User: The target is a DUF3168 domain-containing protein from Enterococcus, possibly just one domain of it.

Target sequence: MPQINGAFSYELLADELIAIVKKSTGLQLIESSTAGPQPDKPFFSYEVISPYIPVTIDVTDNEVFELVVSIKCHTDSSIQALNLSEQLRKYLNSFSVKVGLQNSRITLVKTTQSKKRDNFISIDYERLAGFDARFRVQDSYVDNAVIIENIELREENK

Starting 64-residue minibinder: PRKLTDDEMVALMKSRMAEYLKQQGLPPSPEAAAAEGEDFDDMQEPYNEIFNMFFSILYRKYNQ

Structure prediction before any mutation:
Amino acid sequence: MPQINGAFSYELLADELIAIVKKSTGLQLIESSTAGPQPDKPFFSYEVISPYIPVTIDVTDNEVFELVVSIKCHTDSSIQALNLSEQLRKYLNSFSVKVGLQNSRITLVKTTQSKKRDNFISIDYERLAGFDARFRVQDSYVDNAVIIENIELREENK
Amino acid sequence: PRKLTDDEMVALMKSRMAEYLKQQGLPPSPEAAAAEGEDFDDMQEPYNEIFNMFFSILYRKYNQ
């Protein structure tokens, strides 16, 4: 049952984003709350800040939901952080990336504009620029009871 | 016959969207719209919905 078990996972999205960041910038992407030493700057980090936003339009298509990932670039230079953040944001919106994501049933809905994160500028590690990316994803649930019943009826009629 | 490679799908997507956008009198991308004075962030969602529409149509056609 390959399609049933090909459902979305947060690890699938993380793996896609790691590859996208590496392809765009050559840099690492790490999860923001990872314990242990950070990579040498520059690097990107991500956080899933809204992991499940239900889509209420069509319940019969089950398992479609949206989520928001915050992506930040960490550098020693605020201008470099803005440039790298914009480079990634533009690449994320490219046809090549969007086709690849759709093959994993991930739709890019939109990104916010890159912004400096100023609330903790007195802390050296908060020299960053980042954006939020909103994705729509599909969890491939199929009602197996209905499918099995339909197959039985066809076989009996033959 | 006919699964498309990712590169073929990208090329087809670009062609179909460019034709549609030209017919609508719209810039060929959110980046081009921004160069003409539009806000890139405001243009993303409409362009991405157009992208999603063409992807769904083409994927269904070529991946049955």

Where is the site?

Expert: It spans a helical stretch of the target, including F95, K98, V99, Q102 and N103, the strand from T107 to T111, the following loop, and R136 on another strand. The binder meets it with helices 1 and 3. Every structure and binding outcome here comes from computation, not experiment. Each mutant carries swaps in the binder and is built on and compared with the incumbent, the best design so far.

User: True or false: N to Y at position 48 changes binding very little.

Expert: False; predicted binding deteriorates sharply. N48, on helix 3, hydrogen-bonds to the target's K98 and V109 backbone. The mutant has no reliable pose, but a bulky ring probably cannot replace that compact amide.

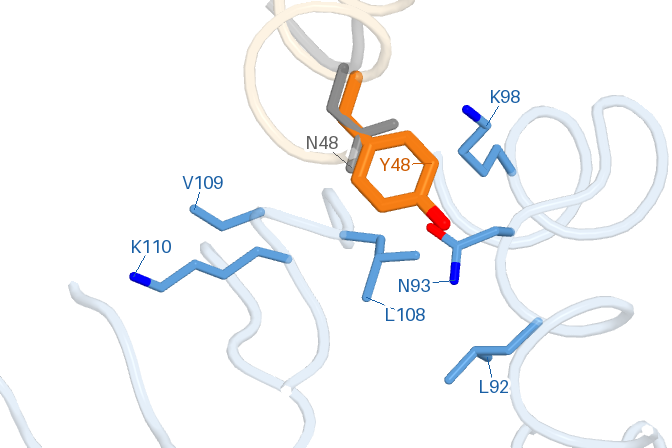
N to Y at position 48, overlaid on the earlier pose near target K98 and V109, with the old side chain gray, the new orange and target residues blue. These views use one predicted model apiece and draw its polar contacts as dashes; a bond that most other predictions lack is treated as absent in the text.

User: Would E to R at position 31 with E to D at position 45 mature affinity?

Expert: No, predicted affinity erodes badly. E31, on helix 2, has no stable contact, while E45, on helix 3, rests against target V109. Aspartate may be too short, but the mutant's placement is uncertain and neither swap is isolated.

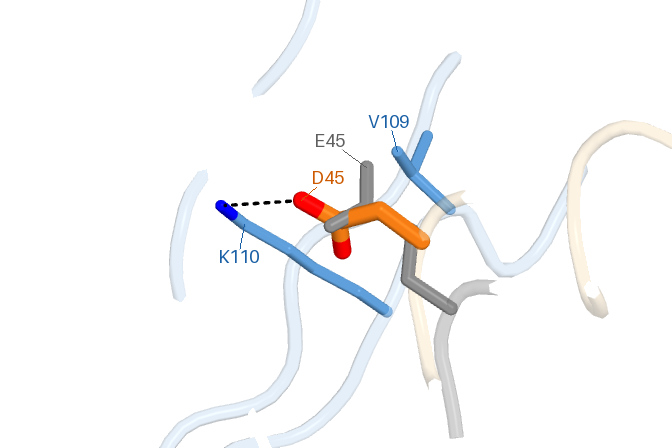
E to D at position 45, beside target V109 and K110.

User: Does N to T at position 52 cost us anything?

Expert: No, it gains predicted binding and becomes the incumbent. Both residues hydrogen-bond from helix 3 to target Q102, so the contacts don't explain the gain. Threonine may hold its polar group more rigidly.

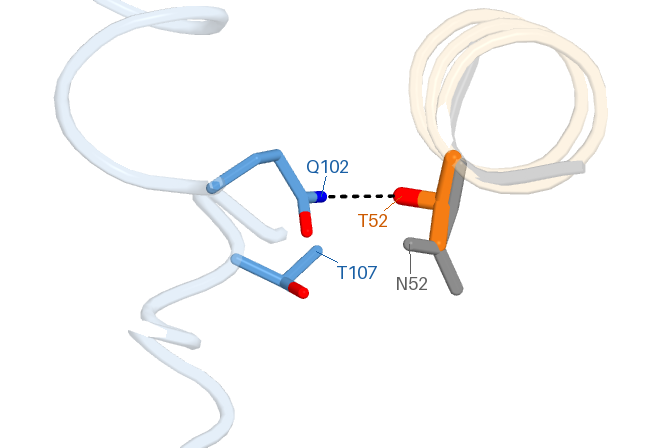
N to T at position 52 near target Q102 and T107, with the old binder overlaid on the new pose.

User: After M to E at position 17, does binding go down?

Expert: Yes, it is predicted to fall. Both side chains lean on target F95 from helix 1, but a charged carboxylate probably suits that aromatic ring less than nonpolar methionine does.

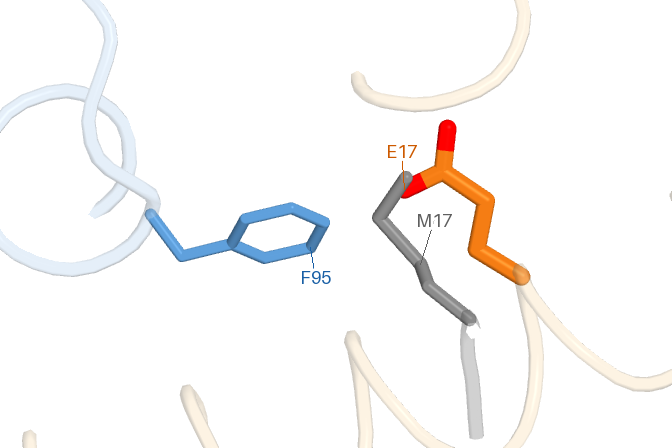
M to E at position 17, beside target F95.

User: How would M to F at position 9 with R to K at position 60 change the interaction?

Expert: They are expected to weaken it. F9 keeps methionine's contact with target V99 from helix 1, but K60, on helix 3, loses arginine's contact with target I148. The binder's D6 also loses its hydrogen bond to target N103. Either swap could be responsible.

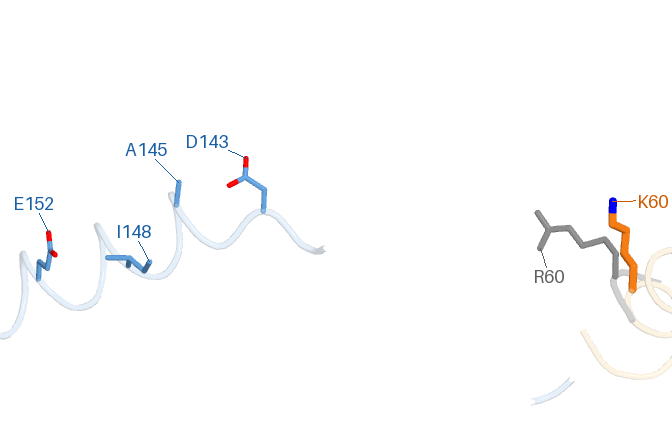
R to K at position 60, near target I148 and E152.

User: Evaluate M to I at position 53.

Expert: It is predicted to underperform the incumbent by far. M53, on helix 3, has no consistent target contact and the mutant has no dependable pose, so contacts leave this unexplained.

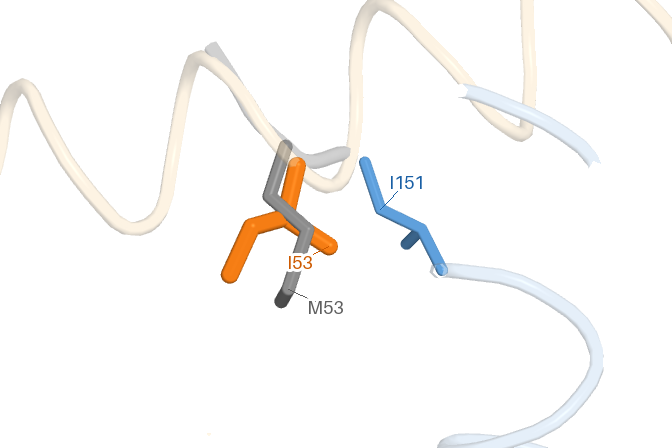
M to I at position 53, overlaid on the earlier pose near target I151.

User: True or false: M to F at position 13 with F to W at position 40 makes little difference.

Expert: False; modelled binding deteriorates greatly. M13, on helix 1, sits against target F95, and F40, on helix 3, grazes target R89 and Q113. Either larger side chain might crowd the interface, but no trustworthy pose emerges to show it.

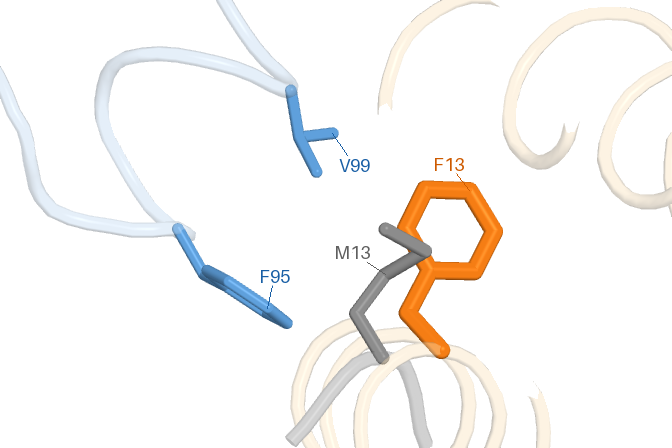
M to F at position 13, near target F95 and V99.

User: Would D to L at position 42 with E to G at position 45 count as affinity-maturing?

Expert: No, computed affinity drops steeply, and the pose is uncertain. D42 has no regular target partner, whereas E45 contacts target V109. Glycine removes that side chain and may loosen helix 3, though leucine could share the blame.

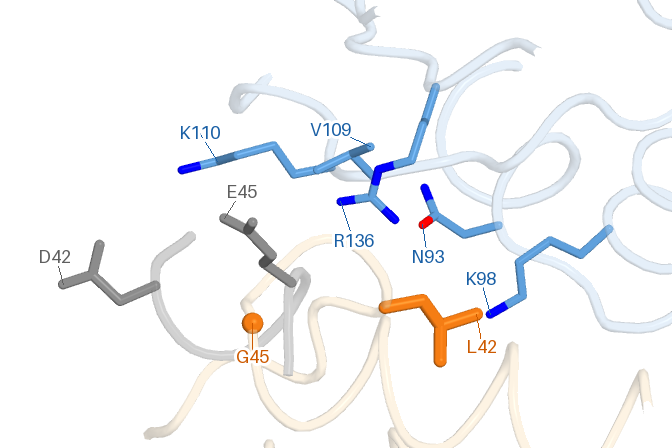
D to L at position 42 and E to G at position 45, overlaid on the earlier pose near target V109, K110 and R136.

User: Is there a cost to T to Q at position 52?

Expert: Yes, much predicted binding is lost. T52 hydrogen-bonds to target Q102, and the mutant cannot be placed reliably. Glutamine may be too long for a spot that accepts asparagine and threonine.

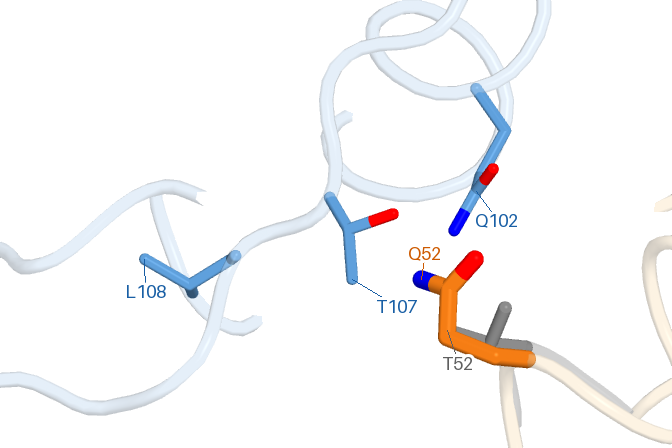
T to Q at position 52, overlaid on the earlier pose near target Q102 and T107.

User: Does binding drop after V to L at position 10?

Expert: Yes, steeply in the prediction. V10, on helix 1, nestles against target F95 and V99. Leucine touches target F95 and S96 instead, and the binder's M9 also loses target V99. The longer branch probably disturbs a snug hydrophobic fit.

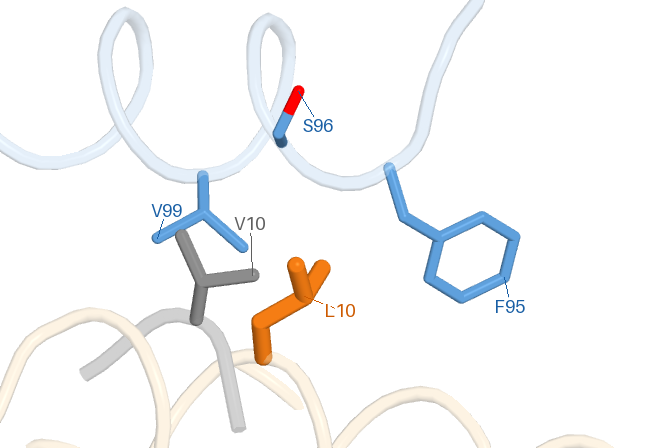
V to L at position 10, beside target F95, S96 and V99.

User: How would Q to R at position 23 with F to E at position 54 alter the interaction?

Expert: They likely wouldn't; predicted binding is about level, so the incumbent stays. These positions, on helices 1 and 3 respectively, make no lasting target contact before or after.

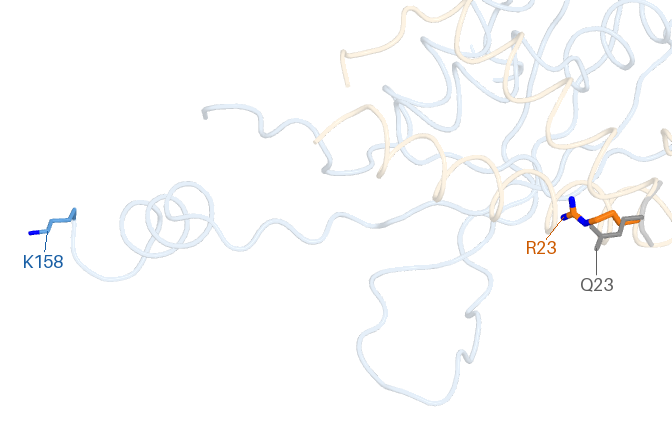
Q to R at position 23, with target K158.

User: Evaluate F to Y at position 55.

Expert: It is predicted to outperform the incumbent and is carried forward with T52. F55, on helix 3, lies against target V99, Q102 and N103. Tyrosine gives up V99, stays against Q102 and hydrogen-bonds to N103. Its hydroxyl plausibly suits this polar edge of the site.

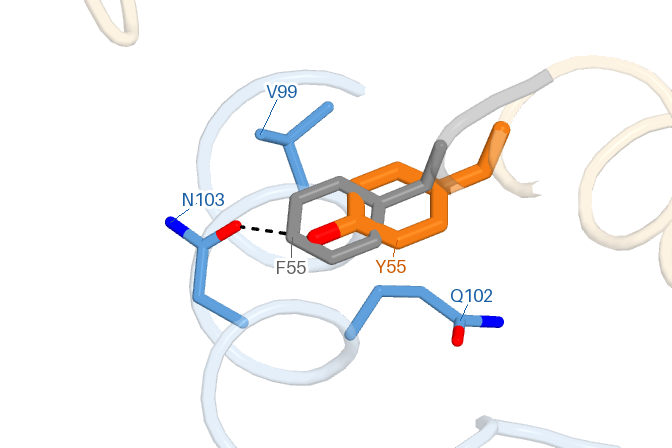
F to Y at position 55, beside target V99, Q102 and N103.

User: True or false: R to K at position 60 alone changes binding very little.

Expert: True, as computed, and the incumbent stays. Here R60 only brushes target E155, and lysine makes no persistent contact. That hints that F9 caused the earlier pair's loss, although R60 had a different contact then.

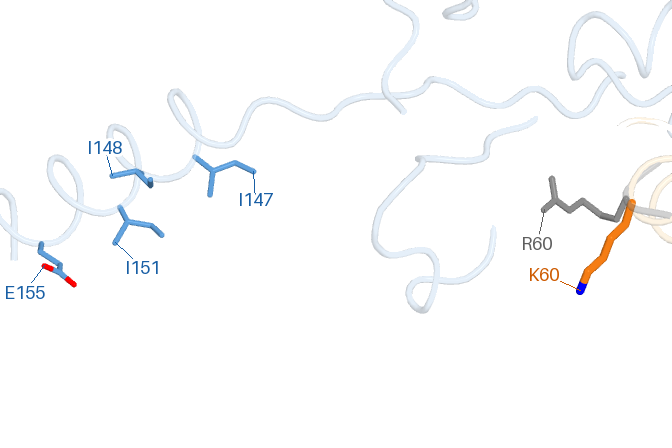
R to K at position 60, near target I148 and E155.

User: Would D to E at position 41 with P to L at position 46 mature affinity?

Expert: Yes, predicted affinity improves, and both helix 3 swaps join the incumbent. D41 only skims target K110, T111 and Q113, while the longer E41 lies against K110 and T112 and forms a salt bridge with K110. The binder's E45 also gains packing and a salt bridge with target K110, leaving both its bridge to target R136 and the like-charged target E66. Binder N48 adds packing against target V109. L46 has no stable target contact, but replacing proline may steady the helix, so neither swap earns sole credit.

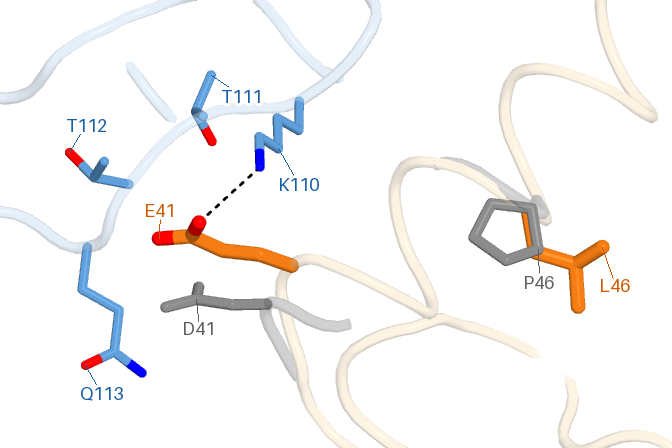
D to E at position 41 and P to L at position 46, with target K110 through Q113.

User: Does E to F at position 45 cost anything?

Expert: Yes, the predicted loss is large. E45 touches target V109 and pairs with the charge of target K110. Phenylalanine holds no target contact, and the pose shifts. With the aspartate and glycine mutants, this suggests that both reach and charge matter.

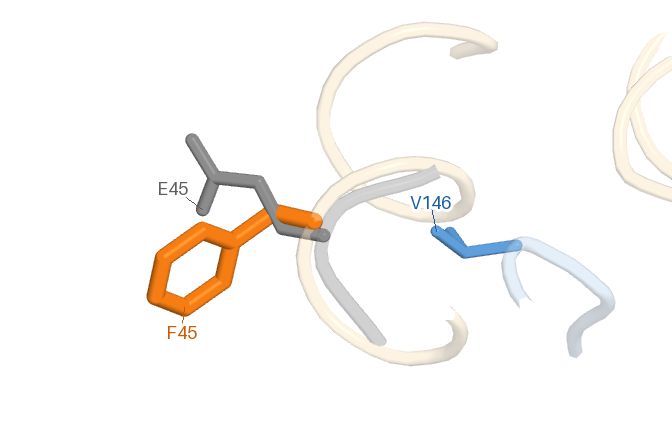
E to F at position 45 with target V146, the old binder overlaid on the new pose.

User: On this incumbent, does binding go down after N to Y at position 48?

Expert: Yes, modelled binding again falls far. N48 hydrogen-bonds to target K98 and the backbone of L108 and V109, whereas tyrosine merely rests on target T107 and V109. Binder E41 loses its contact with target T112, and binder Q44 and T52 lose hydrogen bonds to target T111 and Q102. The ring apparently disrupts the surrounding polar network.

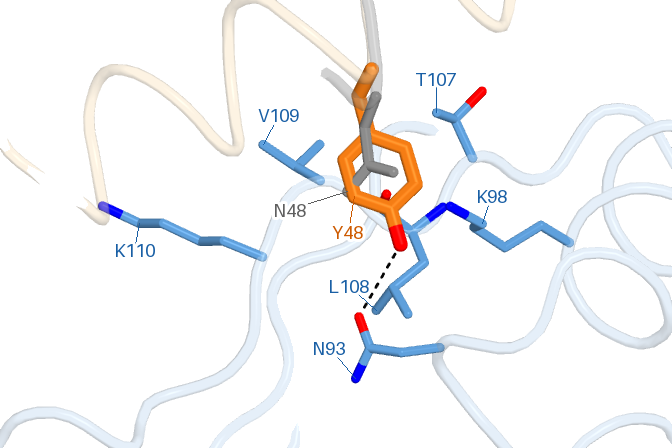
N to Y at position 48, near target K98, T107, L108 and V109.

User: How would V to I at position 10 with F to K at position 40 change things?

Expert: They are predicted to weaken binding greatly, leaving no reliable pose. V10 contacts target F95 and V99, and F40 now contacts target Q113. Isoleucine may be too large, as leucine seems to be, but the lysine's effect cannot be separated.

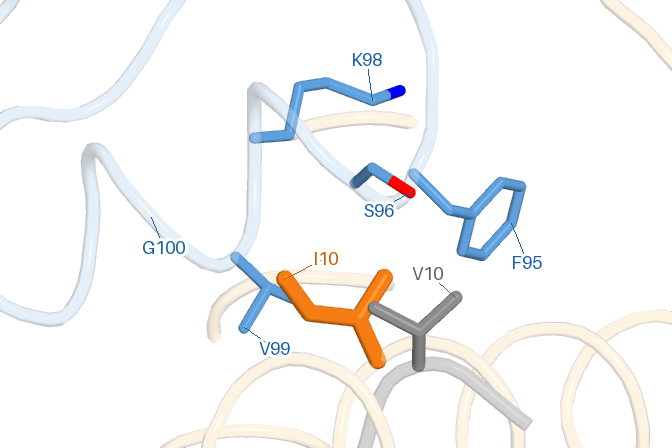
V to I at position 10, overlaid on the earlier pose near target F95 and V99.

User: Which design is best overall?

Expert: The one carrying D to E at position 41, P to L at position 46, N to T at position 52 and F to Y at position 55. It is predicted to bind far better than the start, with a confidently modelled interface.

Final sequence: PRKLTDDEMVALMKSRMAEYLKQQGLPPSPEAAAAEGEDFEDMQELYNEIFTMFYSILYRKYNQ

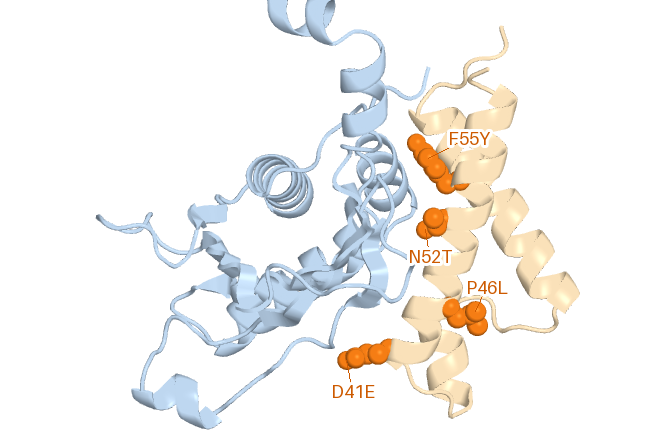
The final complex, with the target pale blue, the binder pale orange and the changed side chains as orange spheres.

User: What does this target want from a binder?

Expert: The predictions favor nonpolar cover over target F95 and V99, supplied by binder M9, V10, M13, M17 and F51, with valine's small size at position 10. Along the target's strand, they favor hydrogen-bonding amides at binder positions 44 and 48. Glutamates at 41 and 45 pair with target K110, and one at 49 with target R136. Target Q102 and N103 suit polar partners: a compact threonine at binder position 52, tyrosine at 55 and aspartate at 6.

The predictions argue against an aromatic ring at binder position 45 or 48, leucine at 10, glutamate at 17 and glutamine at 52. They also disfavor isoleucine at 53, so a position without a steady target contact is not necessarily free to change.